Binding this site on a bacterial EthD domain-containing protein meant covering a chemically mixed surface. Helices presented small alanines among charged and polar side chains, while a neighbouring strand offered backbone groups and hydrophobic carbon. A binder had to bury the greasy parts without leaving polar groups unpartnered.

Target sequence: MNLIVLYPQPENVEKFESDYSTHKKLLHDKMNIPMDQKPYTITKFLSGPNGKPQYFQMFTMPFNSAEELEKALSSPAMQEVAADANRISSGGAPTILIGKSS

Starting nanobody (VHH): QVQLQESGGGLVQPGGSLRLSCIASGRTSSIYSIGWFRQVPGKERTFVSGIRWSGGNTYYVNSVKGRFTISRDRAKNTVYLQMNSLKPEDTAVYYCAASTRTRLFGYWGQGTQVTVSS

In silico complex, binder last:
């Protein structure tokens, strides 16, 4: 099971990258992830034949089960992480998706 | 679509109390959580407190723990922020915002002013 967060194109890429670095530290703190571990991937979308894509960046974090994902998503501290994700996303509110890899 | 309307702001002395309300309308069944944010002129909005719509899990930033209480009345589609022991540092425009299952805090109210001064 994958938790996916999509960020629209930011107003300023350099500011977003700086803010996202701080956001990752907050994520590690609130989800009790050691700073030397990254149990997630970050994908930056490239321009295609039609120019810039709708989204700038995708965050993907796998979970062992739907139950573990829901437990993490429901935690009280995750509310602060969600608020910070919104704060840094100058291009608009981030989209959150839940998916299953095959 | 979700619409939000804040009320309950005003002028209060240090040590006083206020209760803010946030009334949700529209597609309220899509609401996942509601949070309170505040903004001082010239600064970014900051998260204050949040509540899960289902289950009622609450969260508070450290600067308001023990002084502020968030609650909800699902029958009235309303979230409350009880603010006690108010300090001048709590002076701001207070906003409520809603997350849905696909948008992180994508819907916002217009704000209500809270002023704490002697």
């Amino acid at each position: 099971m994958n938790l996916i967060v999509l960020y629209p194109q930011p107003e300023n890429v350099e500011k977003f990258e700086s803010d996202y670095s701080t956001h990752k530290k907050l994520l590690h703190d609130k989800m009790n992830i050691p700073m030397d571990q990254k149990p997630y991937t970050i994908t930056k979308f490239l321009s295609g034949p039609n120019g810039k894509p709708q989204y700038f960046q995708m965050f993907t974090m796998p979970f062992n089960s739907a139950e573990e994902l829901e437990k993490a998503l429901s935690s009280p501290a995750m509310q602060e992480v969600a608020a910070d994700a919104n704060r840094i996303s100058s291009g608009g509110a981030p989209t959150i998706l839940i998916g299953k890899s095959s | 679509q979700v619409q939000l309307q804040e009320s309950g702001g005003g002028l209060v002395q240090p040590g006083g109390s206020l209760r803010l309300s946030c009334i949700a309308s529209g597609r309220t069944s899509s609401i996942y959580s509601i949070g309170w944010f505040r903004q001082v002129p010239g600064k970014e909005r900051t998260f204050v407190s949040g509540i899960r719509w289902s289950g009622g899990n609450t969260y508070y930033v450290n600067s308001v723990k023990g002084r502020f209480t968030i609650s909800r009345d699902r029958a009235k589609n309303t979230v409350y922020l009880q603010m006690n022991s108010l300090k001048p540092e709590d002076t701001a425009v207070y906003y409520c915002a809603a997350s849905t299952r696909t948008r992180l805090f994508g819907y916002w109210g217009q704000g209500t002013q809270v002023t704490v001064s002697s």

Numbering runs sequentially along each chain, not by an antibody scheme. All structures and outcomes here were computed, and none came from an assay.

Initially, the binder's CDR2 lay against the target's Ser74 to Glu80, while CDR3 bridged the helix around Ala82 and the strand at Ile96. Framework residues Phe37 and Phe47 packed on the target's Ala83, and framework Glu44 paired with its Lys15 and Arg87. Each design was compared with the parent sequence, meaning the best one so far.

## Design 1: Tyr59Leu + Thr102Tyr

With Tyr59Leu + Thr102Tyr, predicted affinity fell sharply. In CDR2, Tyr59 had packed along the target's Pro76, Ala77, Gln79 and Glu80 and hydrogen-bonded to Lys30 and Glu80. In CDR3, Thr102 had paired backbones with the target's Ile96. The variant could not be placed reliably, and neither substitution could be blamed individually.

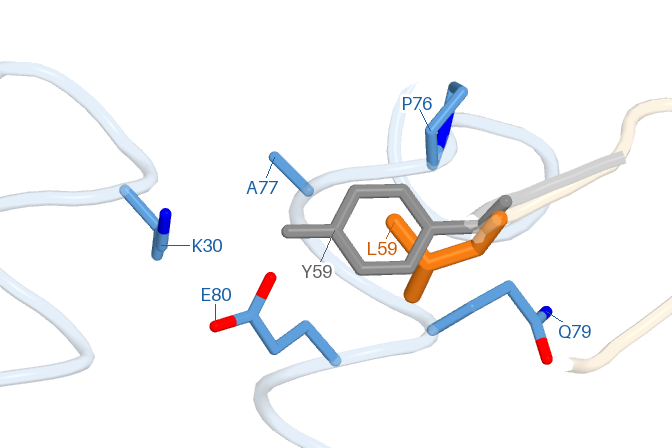
Tyr59Leu near the target's Lys30, Pro76 and Glu80, with the old side chain gray, the new one orange and target residues blue. The close-ups each come from a single predicted structure, whose polar contacts are dashed; the description keeps to bonds found in a majority of the models.

## Design 2: Arg52Thr

Modelling placed Arg52Thr below the parent sequence. CDR2's Arg52 had packed on the target's Ser74 and hydrogen-bonded to its backbone. Threonine kept only the packing, perhaps being too short for the bond, and the binder's Tyr59 lost touch with the target's Ala77.

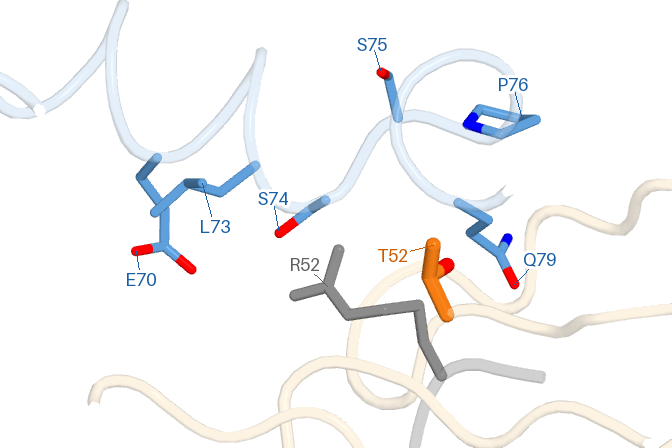
Arg52Thr beside the target's Glu70, Ser74 and Gln79.

## Design 3: Leu104Phe

Introducing Leu104Phe gave looser predicted binding. CDR3's Leu104 had nestled among the target's Ala82, Pro94 and Ile96, its backbone bonding to Asn86 and Pro94. Phenylalanine kept all this and reached the target's Val5 and Ala85, while the binder's Tyr32 gained a hydrogen bond to the target's Glu70. The contacts did not explain the decline, though the ring may have crowded the pocket.

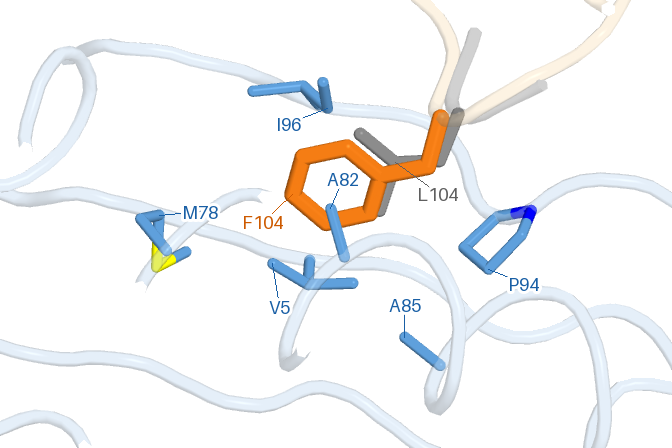
Leu104Phe among the target's Val5, Ala82, Ala85, Pro94 and Ile96.

## Design 4: Ile51Leu + Phe105Tyr

Computed binding after Ile51Leu + Phe105Tyr was worse than the parent's. CDR2 position 51 kept its backbone hydrogen bond to the target's Gln79. Like Phe105 in CDR3, tyrosine packed on the target's Ala82, Ala83 and Asn86 and bonded to Asn86 through its backbone. These unchanged contacts left the loss unexplained.

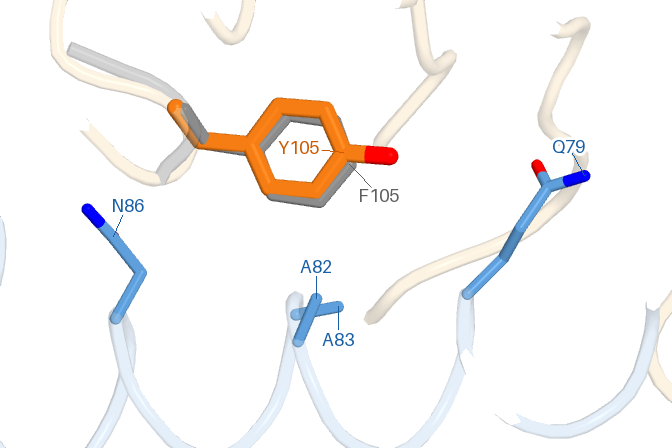
Phe105Tyr against the target's Ala82, Ala83 and Asn86.

## Design 5: Tyr32Leu

Where Tyr32Leu was made, modelled affinity dropped steeply. CDR1's Tyr32 had only grazed the target's Glu70, Leu73 and Ser74. Leucine made no consistent contact, and the binder's Tyr59 stopped packing on the target's Gln79. So large a cost suggested that the tyrosine also supported the surrounding loops.

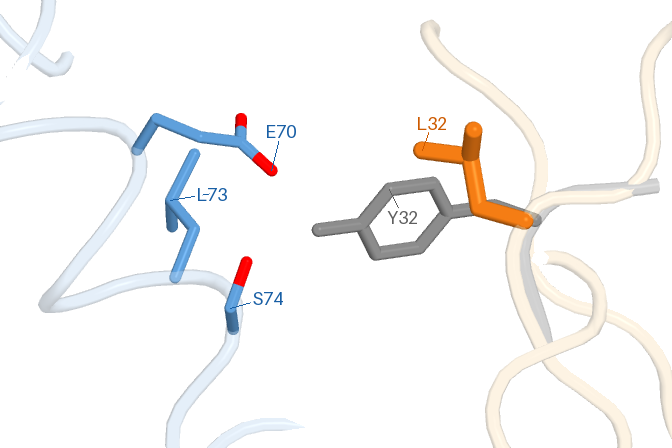
Tyr32Leu near the target's Glu70, Leu73 and Ser74.

## Design 6: Arg103Lys

The prediction ranked Arg103Lys above the parent sequence, and it was carried forward. Both residues hydrogen-bonded from CDR3 to the target's Thr95, so the contacts showed no reason for the gain. Lysine's smaller charged tip may have sat more easily beside the strand.

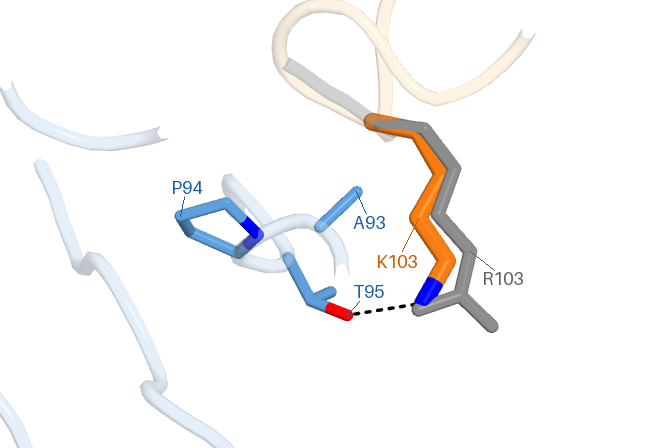
Arg103Lys beside the target's Ala93, Pro94 and Thr95.

## Design 7: Arg101Asn + Phe105Trp

Adding Arg101Asn + Phe105Trp loosened predicted binding greatly. CDR3's Arg101 had formed a salt bridge with the target's Glu70, whereas neutral asparagine merely brushed Ile96. Tryptophan kept phenylalanine's contacts, but the binder's Ile51 and Asn57 lost their backbone bonds to the target's Gln79. Lost charge, added bulk or both could have shifted the fit.

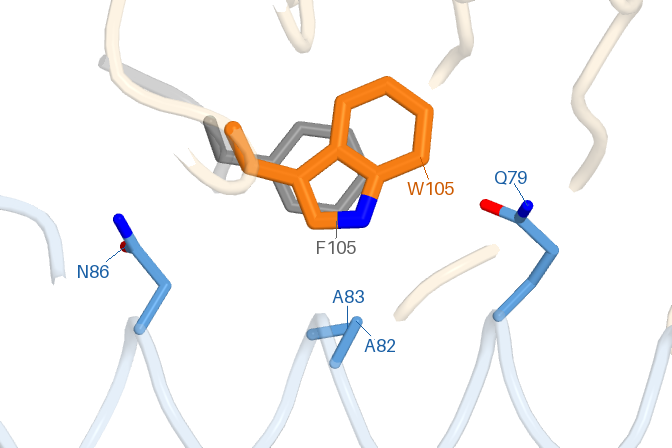
Phe105Trp with the target's Gln79, Ala82, Ala83 and Asn86.

## Design 8: Phe105Arg

After Phe105Arg, expected binding was far poorer than the parent's, with no dependable bound arrangement. The phenyl ring had covered the target's Ala82 and Ala83, whose methyl groups could do nothing to compensate for a buried charge.

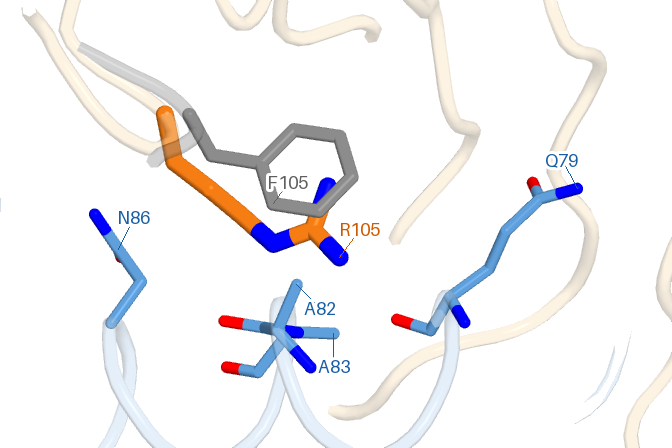
Phe105Arg, overlaid on the earlier design's pose, near the target's Ala82, Ala83 and Asn86.

## Design 9: Phe105Leu

With Phe105Leu, computed affinity plunged, and the binder's placement became uncertain. Hydrophobicity alone was apparently not enough. Leucine probably could not reproduce the ring's broad, flat contact with the target's Ala82, Ala83 and Asn86.

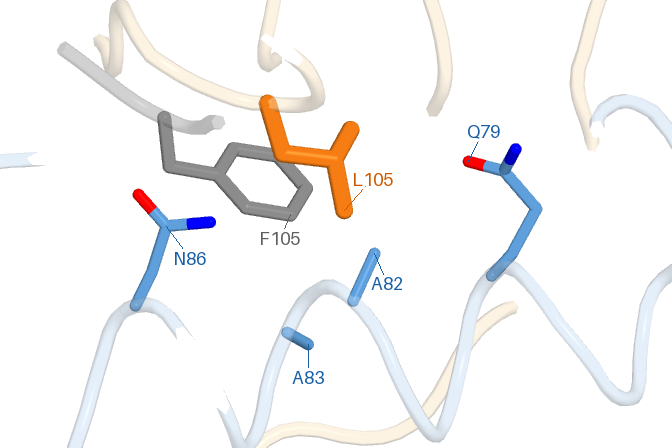
Phe105Leu facing the target's Ala82, Ala83 and Asn86.

## Design 10: Tyr59Asn

Modelling put Tyr59Asn far below the parent sequence. Tyrosine had spanned the target's Pro76, Ala77, Gln79 and Glu80, hydrogen-bonding to the last. Asparagine packed only on Pro76 and bonded to its backbone. The binder's Tyr32 gained contact with the target's Leu73, but its Phe47 and Glu44 lost packing on the helix. A small polar group seemed a poor cover for this patch.

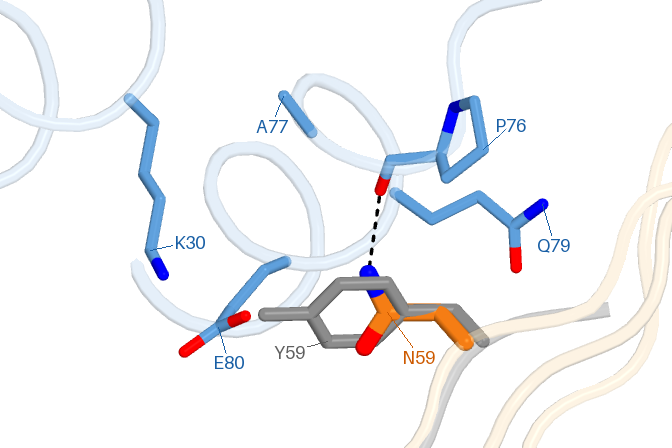
Tyr59Asn near the target's Pro76, Ala77, Gln79 and Glu80.

## Design 11: Arg52Thr

Introducing Arg52Thr, now alongside Lys103, weakened predicted binding. Both old and new side chains packed on the target's Ser74, and the binder's Tyr32 gained a bond to that serine's backbone, but Tyr59 again left the target's Ala77. Arginine made no hydrogen bond in this parent, so losing that bond could not be threonine's whole problem.

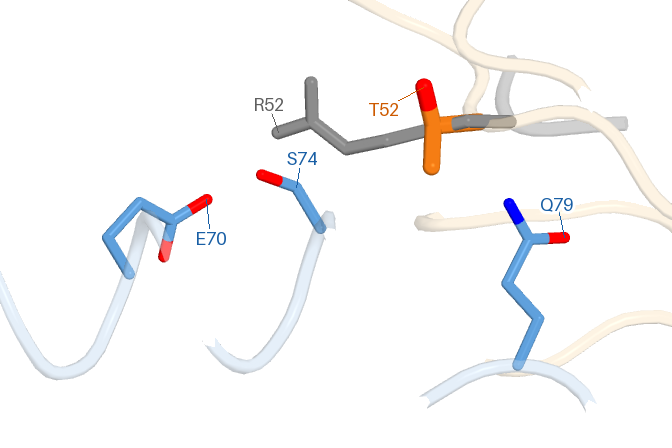
Arg52Thr with the target's Glu70, Ser74 and Gln79.

## Design 12: Gly50Glu + Phe105Leu

Modelled binding after Gly50Glu + Phe105Leu was much worse than the parent's, and no convincing complex emerged. CDR2's Gly50 had lightly touched the target's Gln79, perhaps leaving little room for glutamate. However, Phe105Leu alone had been similarly disruptive, so glutamate's own effect remained unknown.

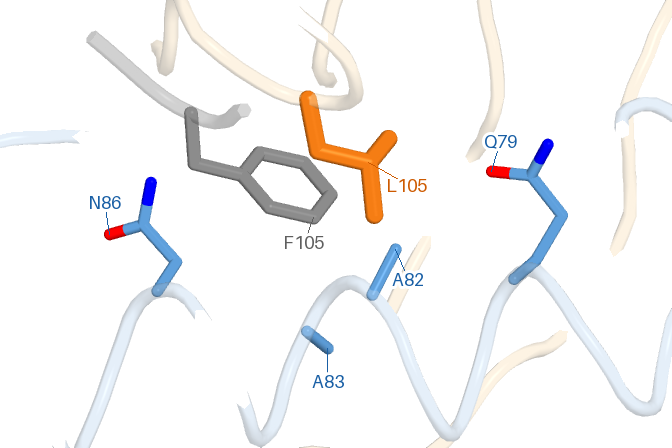
Phe105Leu beside the target's Gln79, Ala82, Ala83 and Asn86.

## Design 13: Phe105His

Where Phe105His was made, expected affinity fell heavily, leaving the binding geometry unresolved. Histidine is flat and aromatic, but smaller and more polar than phenylalanine, which probably suited it poorly to covering the target's Ala82 and Ala83.

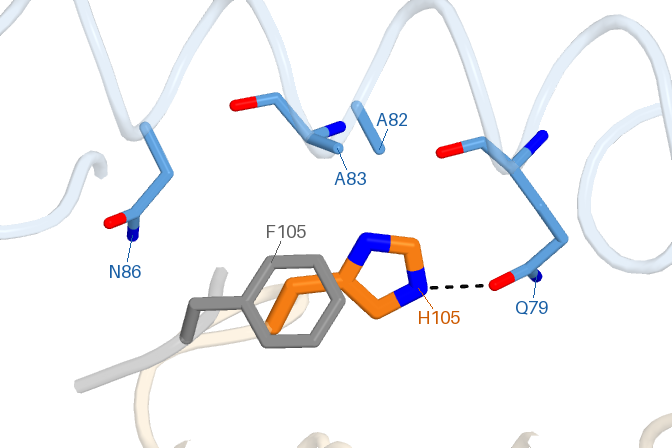
Phe105His near the target's Ala82, Ala83 and Asn86.

## Design 14: Tyr59Leu + Leu104Ile

The computation ranked Tyr59Leu + Leu104Ile below the parent sequence. Leu59 packed on the target's Pro76, Gln79 and Glu80, but gave up Ala77 and the hydrogen bond to Glu80. Ile104 retained leucine's contacts and added the target's Val5. Meanwhile the binder's Phe47 lost the target's Gln79 and Glu80, possibly outweighing any benefit.

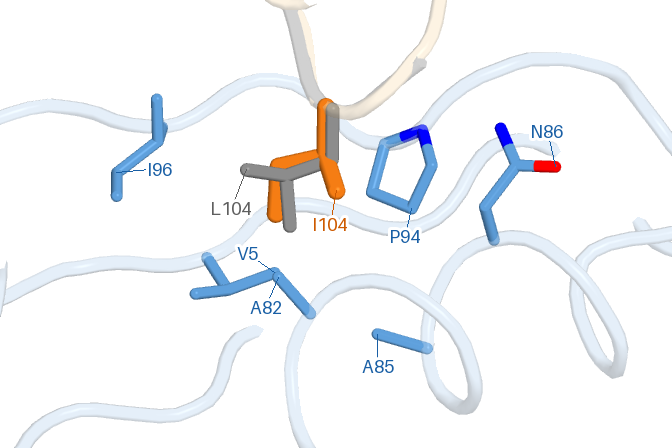
Leu104Ile among the target's Val5, Ala82, Pro94 and Ile96.

## Design 15: Tyr59Arg

Introducing Tyr59Arg made predicted binding much looser, with no trustworthy docked structure. Arginine might in principle have paired with the target's Glu80, but a flexible, charged chain was presumably a poor replacement for packing across Pro76 and Gln79.

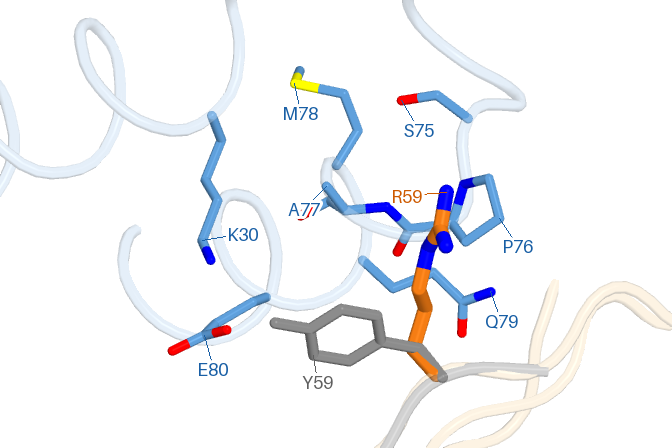
Tyr59Arg, superimposed on the earlier design's pose, near the target's Lys30, Pro76, Gln79 and Glu80.

## Design 16: Arg101Gly

Computed binding after Arg101Gly was worse than the parent's. The salt bridge to the target's Glu70 disappeared, and glycine only skimmed Ile96. This single substitution supported a role for the charge pair, although glycine may also have made CDR3 floppier.

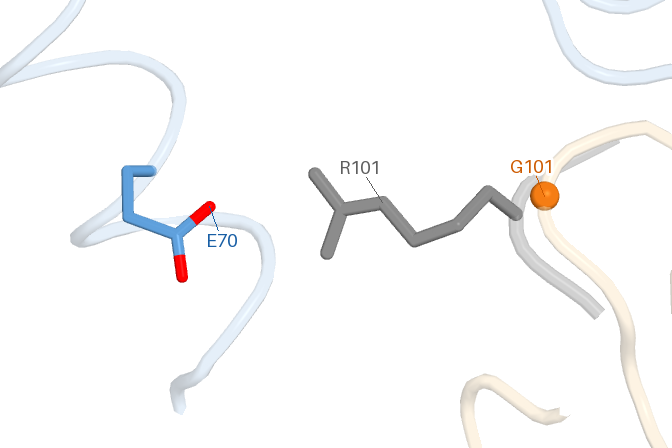
Arg101Gly opposite the target's Glu70.

## Design 17: Tyr59Val + Leu104Ile

With Tyr59Val + Leu104Ile, predicted affinity climbed, and the pair joined Lys103 in the parent sequence. Val59 packed on the target's Pro76, Gln79 and Glu80 without tyrosine's hydrogen bond or Ala77 contact, and Ile104 again reached Val5. The binder's Phe47 lost the target's Gln79 but this time kept Glu80.

Only position 59 differed from design 14, so valine outperformed leucine in this setting, perhaps because its compact shape let Phe47 settle closer. Isoleucine's own contribution was never isolated.

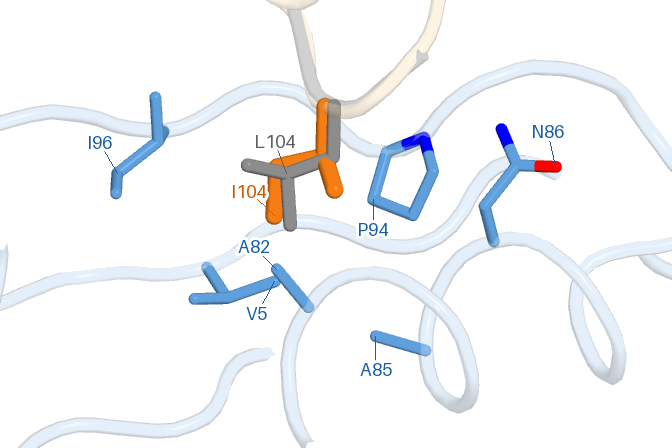
Leu104Ile with the target's Val5, Ala82, Asn86, Pro94 and Ile96.

## Design 18: Thr102Tyr + Phe105Thr

Modelling placed Thr102Tyr + Phe105Thr far below the parent sequence and found no reliable binding mode. Thr102's backbone had paired with the target's Ile96, and Phe105 had covered its alanines. Removing the ring was a plausible cause given the earlier results, but the tyrosine could also have contributed.

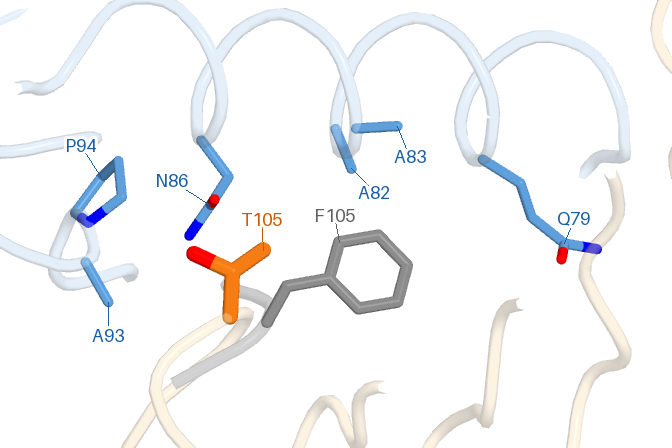
Phe105Thr, laid over the earlier design's pose, near the target's Ala82, Ala83 and Asn86.

## Design 19: Arg52Ile

Introducing Arg52Ile tightened predicted binding, and it was kept. In this parent, Arg52 had packed on the target's Ser74 and held the salt bridge to Glu70. Isoleucine packed on both Ser74 and Gln79, while the binder's Arg101 regained Glu70. The binder's Glu44 also no longer sat near the like-charged target Asp19. Being longer and less polar than threonine, isoleucine probably filled this space better.

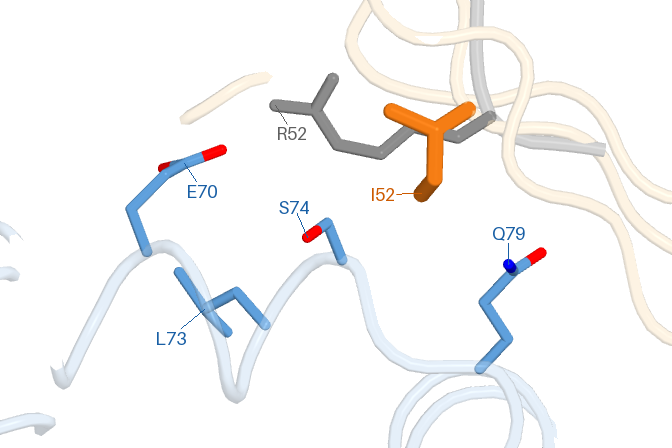
Arg52Ile among the target's Glu70, Leu73, Ser74 and Gln79.

## What the predictions favored

The best design carried Arg52Ile + Tyr59Val + Arg103Lys + Leu104Ile. Its interface was confidently modelled, and its predicted binding was far better than the starting nanobody's.

Final sequence: QVQLQESGGGLVQPGGSLRLSCIASGRTSSIYSIGWFRQVPGKERTFVSGIIWSGGNTVYVNSVKGRFTISRDRAKNTVYLQMNSLKPEDTAVYYCAASTRTKIFGYWGQGTQVTVSS

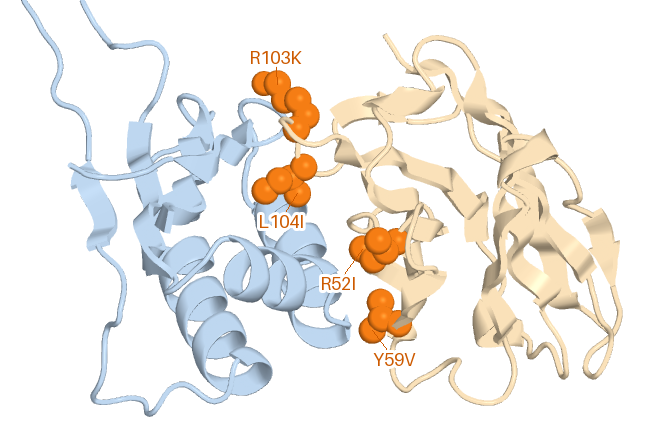
The final complex, with the target pale blue, the binder pale orange and side chains differing from the start as orange spheres.

Above all, the predictions favored phenylalanine at binder position 105, over the target's Ala82, Ala83 and Asn86. Every design replacing it lost ground. Compact, branched hydrophobes suited the other packing sites: Ile52 against the target's Ser74 and Gln79, and Val59 on its Pro76, Gln79 and Glu80, together with Ile104 in the pocket by Val5, Pro94 and Ile96.

Among polar contacts, the models favored the binder's Arg101 facing the target's Glu70, Lys103 at Thr95, and Tyr32, which finally hydrogen-bonded to Glu70 and Ser74 and packed on Leu73. Backbone bonds to the target's Gln79, Asn86, Pro94 and Ile96 persisted, as did framework contacts from Phe37, Phe47 and Glu44.

The predictions argued against leucine at binder position 32, threonine at 52, asparagine or arginine at 59, removing the charge at 101, and phenylalanine at 104, where additional contacts came with weaker modelled binding.